Nanobody mutations against phosphoglycerate kinase

Target, phosphoglycerate kinase (possibly one domain of it): MGLDMYAYRLKAAEGYSLPNTDVKFDLHEHDQFHYWRKHHDLHGWMRKVYECKGGTGPDFNCNSVRLEEEDLDALQVAILERQLPQTQGFFFGSNEPDDESDSDDLKFIQAARDAIREGYAVYYDSWW

Starting nanobody, numbered sequentially rather than by an antibody scheme: QVQLQESGGGLVQAGGSLRLSCAASGSISGIRVMGWYRQAPGKQRELVAVILKTVAIYADSVKGRFTISRDNAKNTVYLQMDSLRPEDTAVYYCNALTGDDARQRYWGQGTQVTVSS

Structure prediction before any mutation:
């Protein structure tokens, strides 16, 4: 058991608009394009975005948040400056940032920008 | 390639103000983030302020004293530094990040800010 983390790209089903939080993935065409496991500081960063966009899920578990280009810009800064928030939780374990983790996060950012340029919405989701 | 040119540094007394400018040129269409970093002697370079499309992010040590702004028509960012303190003494570097390569940083050559007590 542990924190599994996903990025999805989505196209809205005809007649639907896409929400900023808690999208019902089953209603829309979607693809997973990135995966992390136990990246607790990134999960904490995503939780802050979720809350800023009006998310109300109390545990930020199985709660999704839309990431737009400006969110990715902010994340790029946070990764490059090693300024992701420290996240603590009973099930989260402990990770220190390193060059491989940073490189993987930057690959995510690039893939997410590509997806947005291609007309997809990008969502982060997790299960723990 | 992106070229960054800083200006506006100098010597100022504590409590004073300075305004830094950074003009971007070259392949500027891909720039996502611009901002300012500083490096004091013997310390690591640290983020001061960055500006995105609609938001600015500040280091805690400068919140309420420094203001970053952007003139998109001139591809220029500004750092208004008020209520300056001796601990703000550093070389200030302009920085740009692009969306084309998330690992690529562009830096200016730096401008010295010295705050005397």
């Amino acid at each position: 058991m542990g924190l599994d983390m996903y990025a999805y790209r989505l196209k809205a089903a005809e007649g639907y608009s896409l929400p900023n939080t808690d999208v019902k993935f089953d209603l829309h065409e979607h693809d997973q394009f990135h995966y992390w496991r136990k990246h607790h500081d990134l999960h904490g960063w995503m939780r802050k975005v979720y809350e800023c966009k009006g998310g109300t899920g109390p545990d930020f578990n199985c709660n999704s948040v839309r990431l737009e280009e400006e969110d990715l810009d902010a994340l790029q800064v946070a990764i490059l400056e090693r300024q992701l928030p420290q996240t603590q939780g009973f099930f989260f374990g402990s990770n220190e940032p390193d060059d491989e983790s940073d490189s993987d996060d930057l690959k995510f950012i690039q893939a997410a920008r590509d997806a947005i340029r291609e007309g997809y919405a990008v969502y982060y989701d997790s299960w723990w | 390639q992106v070229q960054l040119q800083e200006s506006g540094g100098g010597l100022v007394q504590a409590g004073g103000s300075l305004r830094l400018s950074c003009a971007a040129s070259g392949s500027i269409s891909g720039i996502r983030v611009m901002g300012w970093y500083r490096q004091a002697p013997g310390k690591q370079r640290e983020l001061v302020a960055v500006i995105l499309k609609t938001v600015a992010i500040y280091a805690d040590s400068v919140k309420g004293r420094f203001t970053i702004s952007r003139d998109n028509a001139k591809n220029t960012v500004y750092l208004q530094m008020d209520s300056l303190r001796p601990e703000d003494t550093a070389v200030y570097y302009c920085n740009a990040l692009t969306g084309d390569d998330a690992r690529q940083r562009y830096w200016g050559q730096g401008t010295q800010v010295t705050v005397s007590s």

All structures and binding changes here are computational predictions, not experimental observations.

1. The first candidate changes leucine 52 to alanine and isoleucine 57 to valine, both in the binder's CDR2 loop. Leu52 lies against the target's helical residues Glu70, Asp73 and Ala74, while Ile57 only grazes Ala74. The pair is predicted to strengthen binding and becomes the running best. The binder shifts: Ala52 keeps the Glu70 contact, and Val57 settles against the target's Trp45, Ala74 and Ala78. Smaller side chains may let the loop sit closer, though neither mutation can be credited alone here.

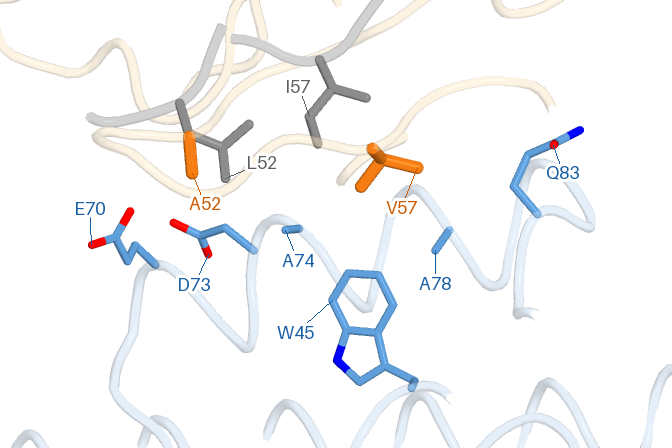
Leucine 52 to alanine and isoleucine 57 to valine, with old side chains gray, new ones orange and target residues, including Trp45, Glu70 and Ala74, blue. These views use one predicted model apiece and draw its polar contacts as dashes; the discussion ignores those that don't recur across predictions.

2. Next is threonine 54 to alanine in CDR2. Thr54 hydrogen-bonds to the target's Glu70 through both backbone and side chain. Computed binding goes down sharply. Ala54 merely brushes the target's Cys52, and the binder's Val55 also loses its backbone bond to Glu70. The hydroxyl probably helps hold this turn around the carboxylate.

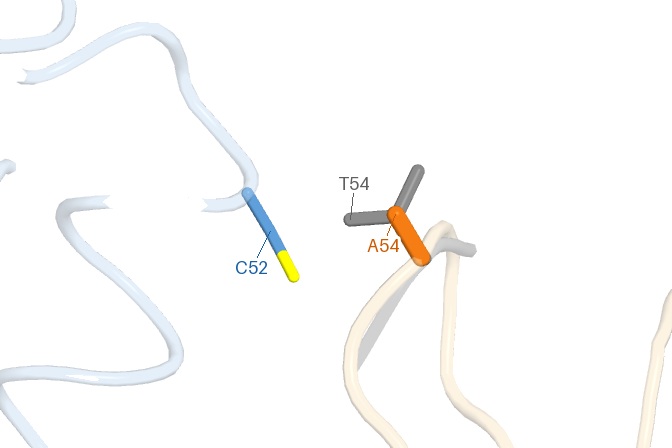
Threonine 54 to alanine near target Cys52, with the old binder laid onto the new pose.

3. This candidate combines lysine 53 to leucine with tyrosine 58 to tryptophan, both in CDR2. Lys53 bonds to the target's Glu70 through its backbone, and Tyr58 hardly reaches the target's Gln83. Predicted binding is about level with the running best, which stays. Leu53 retains the bond and adds packing on Glu70, while Trp58 remains peripheral. Neither original side chain seems essential.

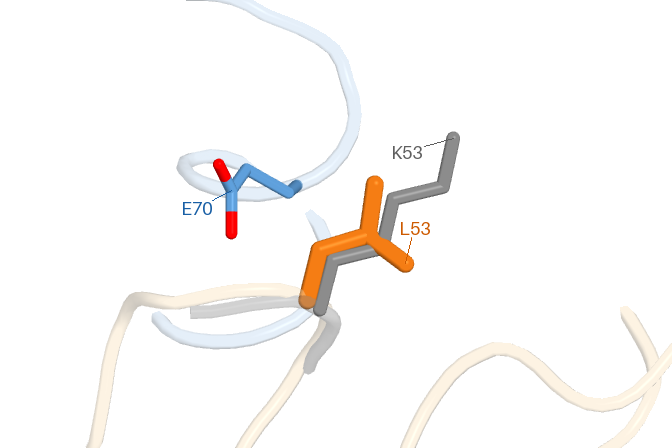
Lysine 53 to leucine beside target Glu70.

4. The mutation is tyrosine 58 to aspartate, replacing a ring that skims the target's Gln83. Computed binding holds roughly steady, and the mutation is not kept. Asp58 is just as marginal, which probably explains why a negative charge is tolerated beside this acidic surface.

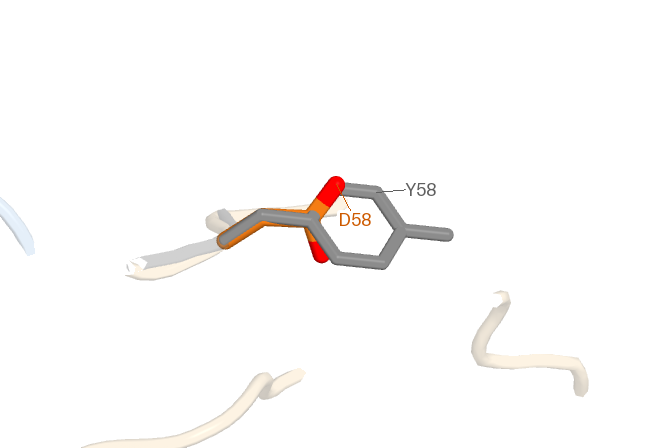
Tyrosine 58 to aspartate, with no target residue near enough to draw.

5. Here the change is lysine 53 to serine, at a residue whose backbone bonds to the target's Glu70. The candidate performs much like the running best in silico and is set aside. Ser53 preserves the bond and packs on Glu70, as leucine does, suggesting that the main chain is what counts.

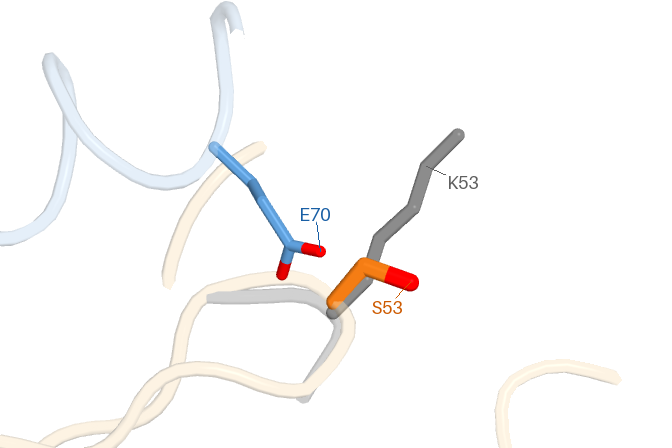
Lysine 53 to serine beside target Glu70.

6. The CDR2 mutations are valine 50 to threonine and valine 57 to phenylalanine. Val50 rests on the target's Val77, and Val57 on Trp45, Ala74 and Ala78. Together they are predicted to weaken binding greatly. Thr50 has no stable contact, Phe57 loses Ala78, and the binder's Val55 leaves Ala74. A hydroxyl facing a nonpolar residue, an oversized ring, or both could be responsible.

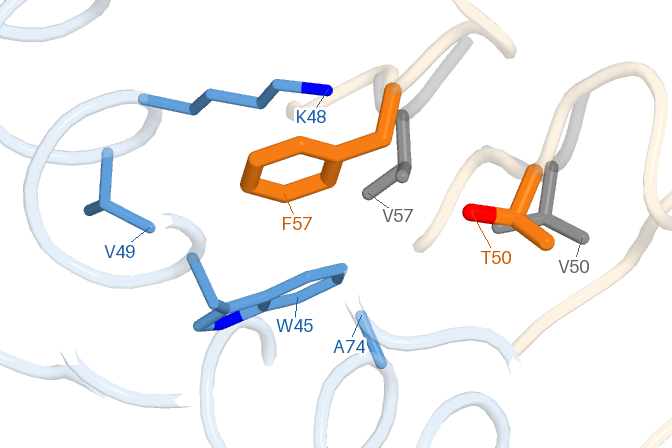
Valine 57 to phenylalanine and valine 50 to threonine with target Trp45, Lys48, Val49 and Ala74, the old binder laid onto the new pose.

7. This candidate pairs arginine 32 to asparagine in CDR1 with tyrosine 58 to phenylalanine. Arg32 forms salt bridges with the target's Glu69 and Asp73, despite lying near its positive Arg113 and Arg117; Tyr58 grazes Gln83. The candidate badly underperforms in silico. No reliable binding arrangement emerges. Since position 58 accepts larger changes, the lost salt bridges are the likelier cause, although the arginine mutation is not tested alone.

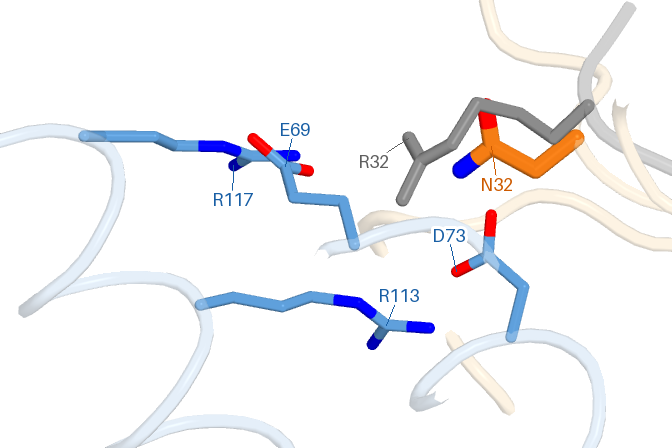
Arginine 32 to asparagine with target Glu69, Asp73, Arg113 and Arg117.

8. The mutations are valine 33 to isoleucine in CDR1 and valine 57 to isoleucine. Val33 touches the target's Asp73, while Val57 meets Trp45, Ala74 and Ala78. Computed binding falls steeply. The binder adopts a different pose, with Ile33 still on Asp73 and Ile57 on Ala74 and Val77. Added bulk at either site might displace it.

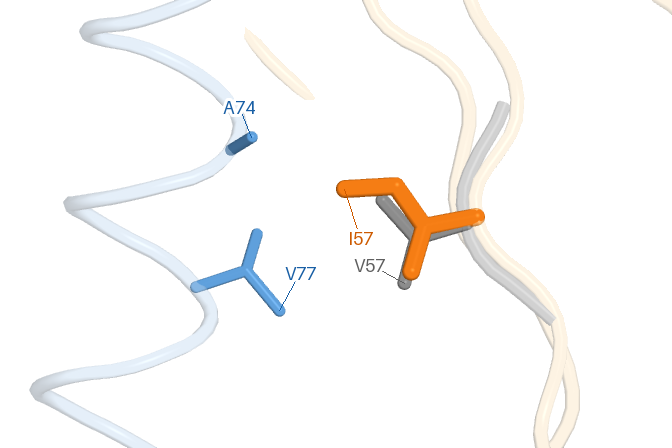
Valine 57 to isoleucine with target Ala74 and Val77, the old binder laid onto the new pose.

9. Now valine 57 to isoleucine is made alone, again at the target's Trp45, Ala74 and Ala78. Predicted binding is essentially unchanged, so valine stays. Ile57 gives up Trp45 but reaches Val77 and Gln83, and the binder's Arg103 gains the target's Leu80. This tolerance implicates Ile33, alone or in combination, in the previous loss. It also suggests that Ala52 supplies most of the first candidate's gain.

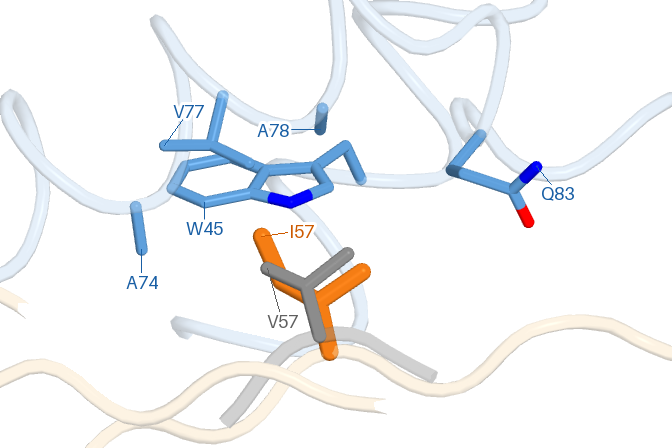
Valine 57 to isoleucine with target Trp45, Ala74, Val77, Ala78 and Gln83.

10. Next comes valine 57 to alanine, on the same target patch of Trp45, Ala74 and Ala78. The mutation is predicted to weaken binding severely. The binder cannot be placed with confidence. A methyl group is probably too small to cover the nonpolar surface that valine and isoleucine reach.

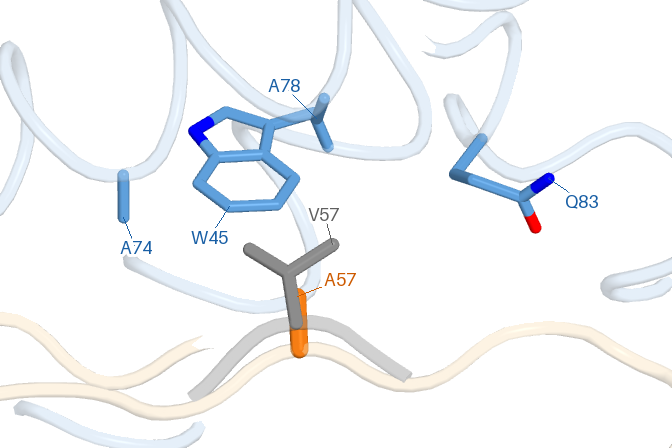
Valine 57 to alanine, laid onto the earlier pose, with target Trp45, Ala74, Ala78 and Gln83.

11. This candidate changes tyrosine 58 to asparagine, where the ring makes only glancing contact with the target's Gln83. Computed binding barely moves, and the running best stands. Asn58 also just brushes Gln83, consistent with a position outside the working interface.

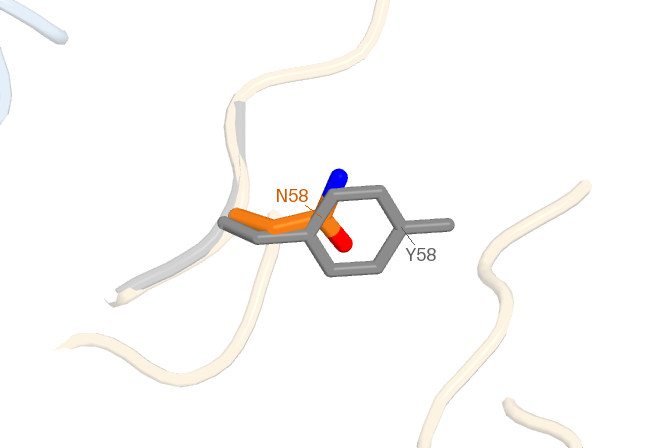
Tyrosine 58 to asparagine, with no target residue close enough to show.

12. In CDR3, the mutations are leucine 97 to lysine and aspartate 100 to phenylalanine. Leu97 skims the target's Val77. Asp100 forms salt bridges with the target's Arg113 and Arg117, a hydrogen bond to Gln110, and backbone bonds to Gln76 and Arg113. The pair falls far below the running best in silico. There is no dependable pose. Phenylalanine cannot replace the charge pairing, and lysine puts a charge near a nonpolar residue; either could explain the loss.

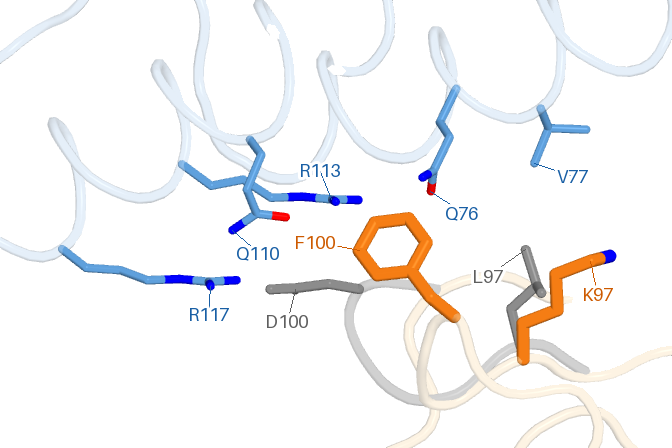
Aspartate 100 to phenylalanine and leucine 97 to lysine, laid onto the earlier pose, with target Gln76, Val77, Gln110, Arg113 and Arg117.

13. This candidate makes valine 55 to histidine and valine 57 to histidine in CDR2. Val55 packs against the target's Glu70 and Ala74 and bonds to Glu70 through its backbone; Val57 covers Trp45, Ala74 and Ala78. Computed binding drops heavily. The prediction settles on no convincing complex. Larger polar rings plausibly fit poorly against this helix, though their separate effects are unknown.

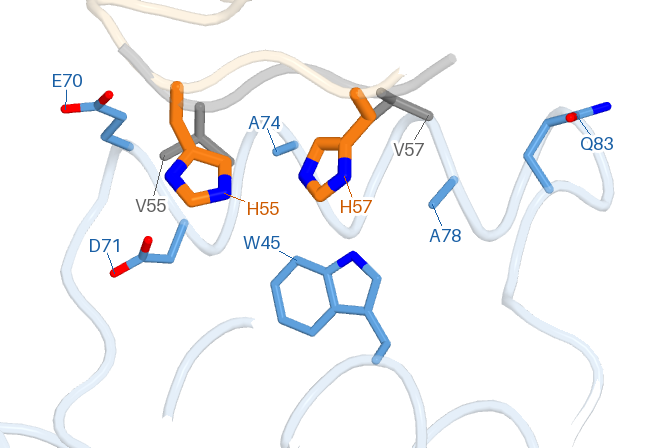
Valine 55 to histidine and valine 57 to histidine with target residues including Trp45, Glu70, Ala74 and Ala78.

14. The mutation is alanine 102 to leucine in CDR3, where Ala102 rests on the target's Gln76. It is predicted to strengthen binding and joins the running best. Leu102 packs on the target's Asp73, a contact the binder's Val33 loses. The binder's Asp100 and Asp101 gain backbone bonds to Arg117 and Gln76 respectively, while Asp100 gives up its packing and salt bridge with Arg113. The longer side chain may reseat the loop favorably, but these mixed changes do not fully explain the gain.

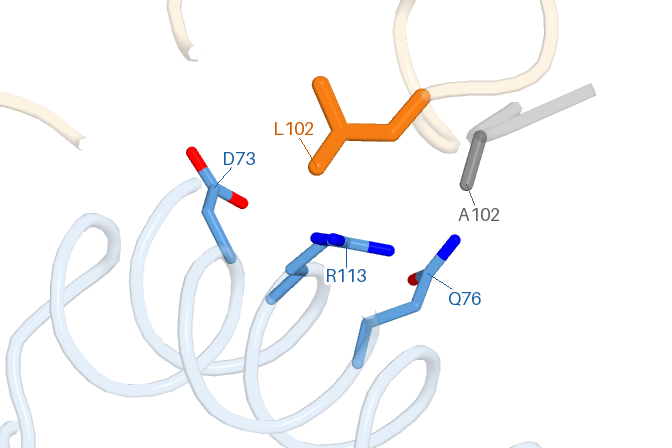
Alanine 102 to leucine with target Asp73, Gln76 and Arg113, the old binder laid onto the new pose.

15. This candidate changes alanine 59 to leucine in CDR2, at a residue scarcely touching the target's Gln83. It performs comparably to the running best in silico and is not retained. Leu59 still only grazes Gln83, and the binder's Leu47 loses that contact. The extra bulk apparently finds little to pack against.

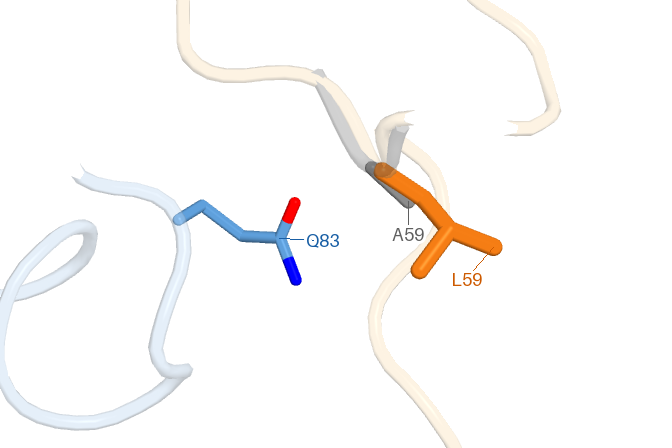
Alanine 59 to leucine near target Gln83.

The best design overall is candidate 14, carrying Ala52, Val57 and Leu102. Its modelled interface is confident, and its predicted binding is far better than that of the starting nanobody.

Final sequence: QVQLQESGGGLVQAGGSLRLSCAASGSISGIRVMGWYRQAPGKQRELVAVIAKTVAVYADSVKGRFTISRDNAKNTVYLQMDSLRPEDTAVYYCNALTGDDLRQRYWGQGTQVTVSS

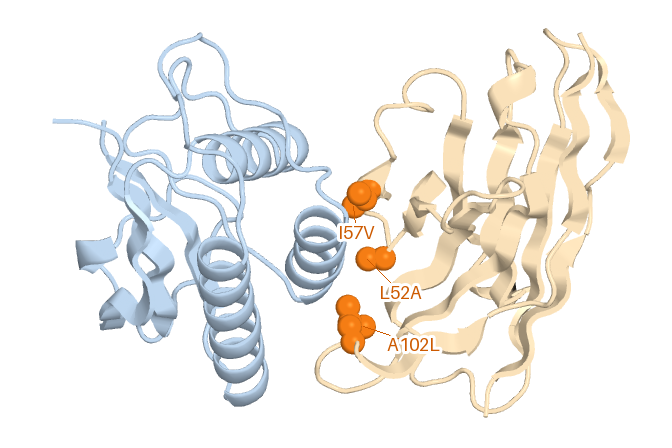
The final complex, with the target pale blue, the binder pale orange and side chains differing from the start as orange spheres.

The predictions favor a binder that pairs polar groups with the target's acidic helical face and lays compact hydrophobic side chains alongside. The target's Glu70 takes backbone bonds from binder positions 53 to 55 and the hydroxyl of Thr54, with a small alanine preferred over leucine at 52. The binder's Arg32 complements Glu69 and Asp73, and its framework Tyr37 and Leu47 meet Glu81. The target's Ala74, Val77 and Ala78 suit binder valines at 50 and 55 and valine or isoleucine at 57. In CDR3, leucine is favored over alanine at 102, next to backbone bonds from Asp100 and Asp101 to the target's Arg117 and Gln76. Binder side chains 53, 58 and 59 tolerate the changes tried without predicted benefit.

The clearest mutations to avoid are alanine at binder position 54 or 57. On evidence from paired mutations only, the predictions also discourage removing Arg32, enlarging Val33, making position 50 polar, placing rings at 55 or 57, and combining Lys97 with Phe100.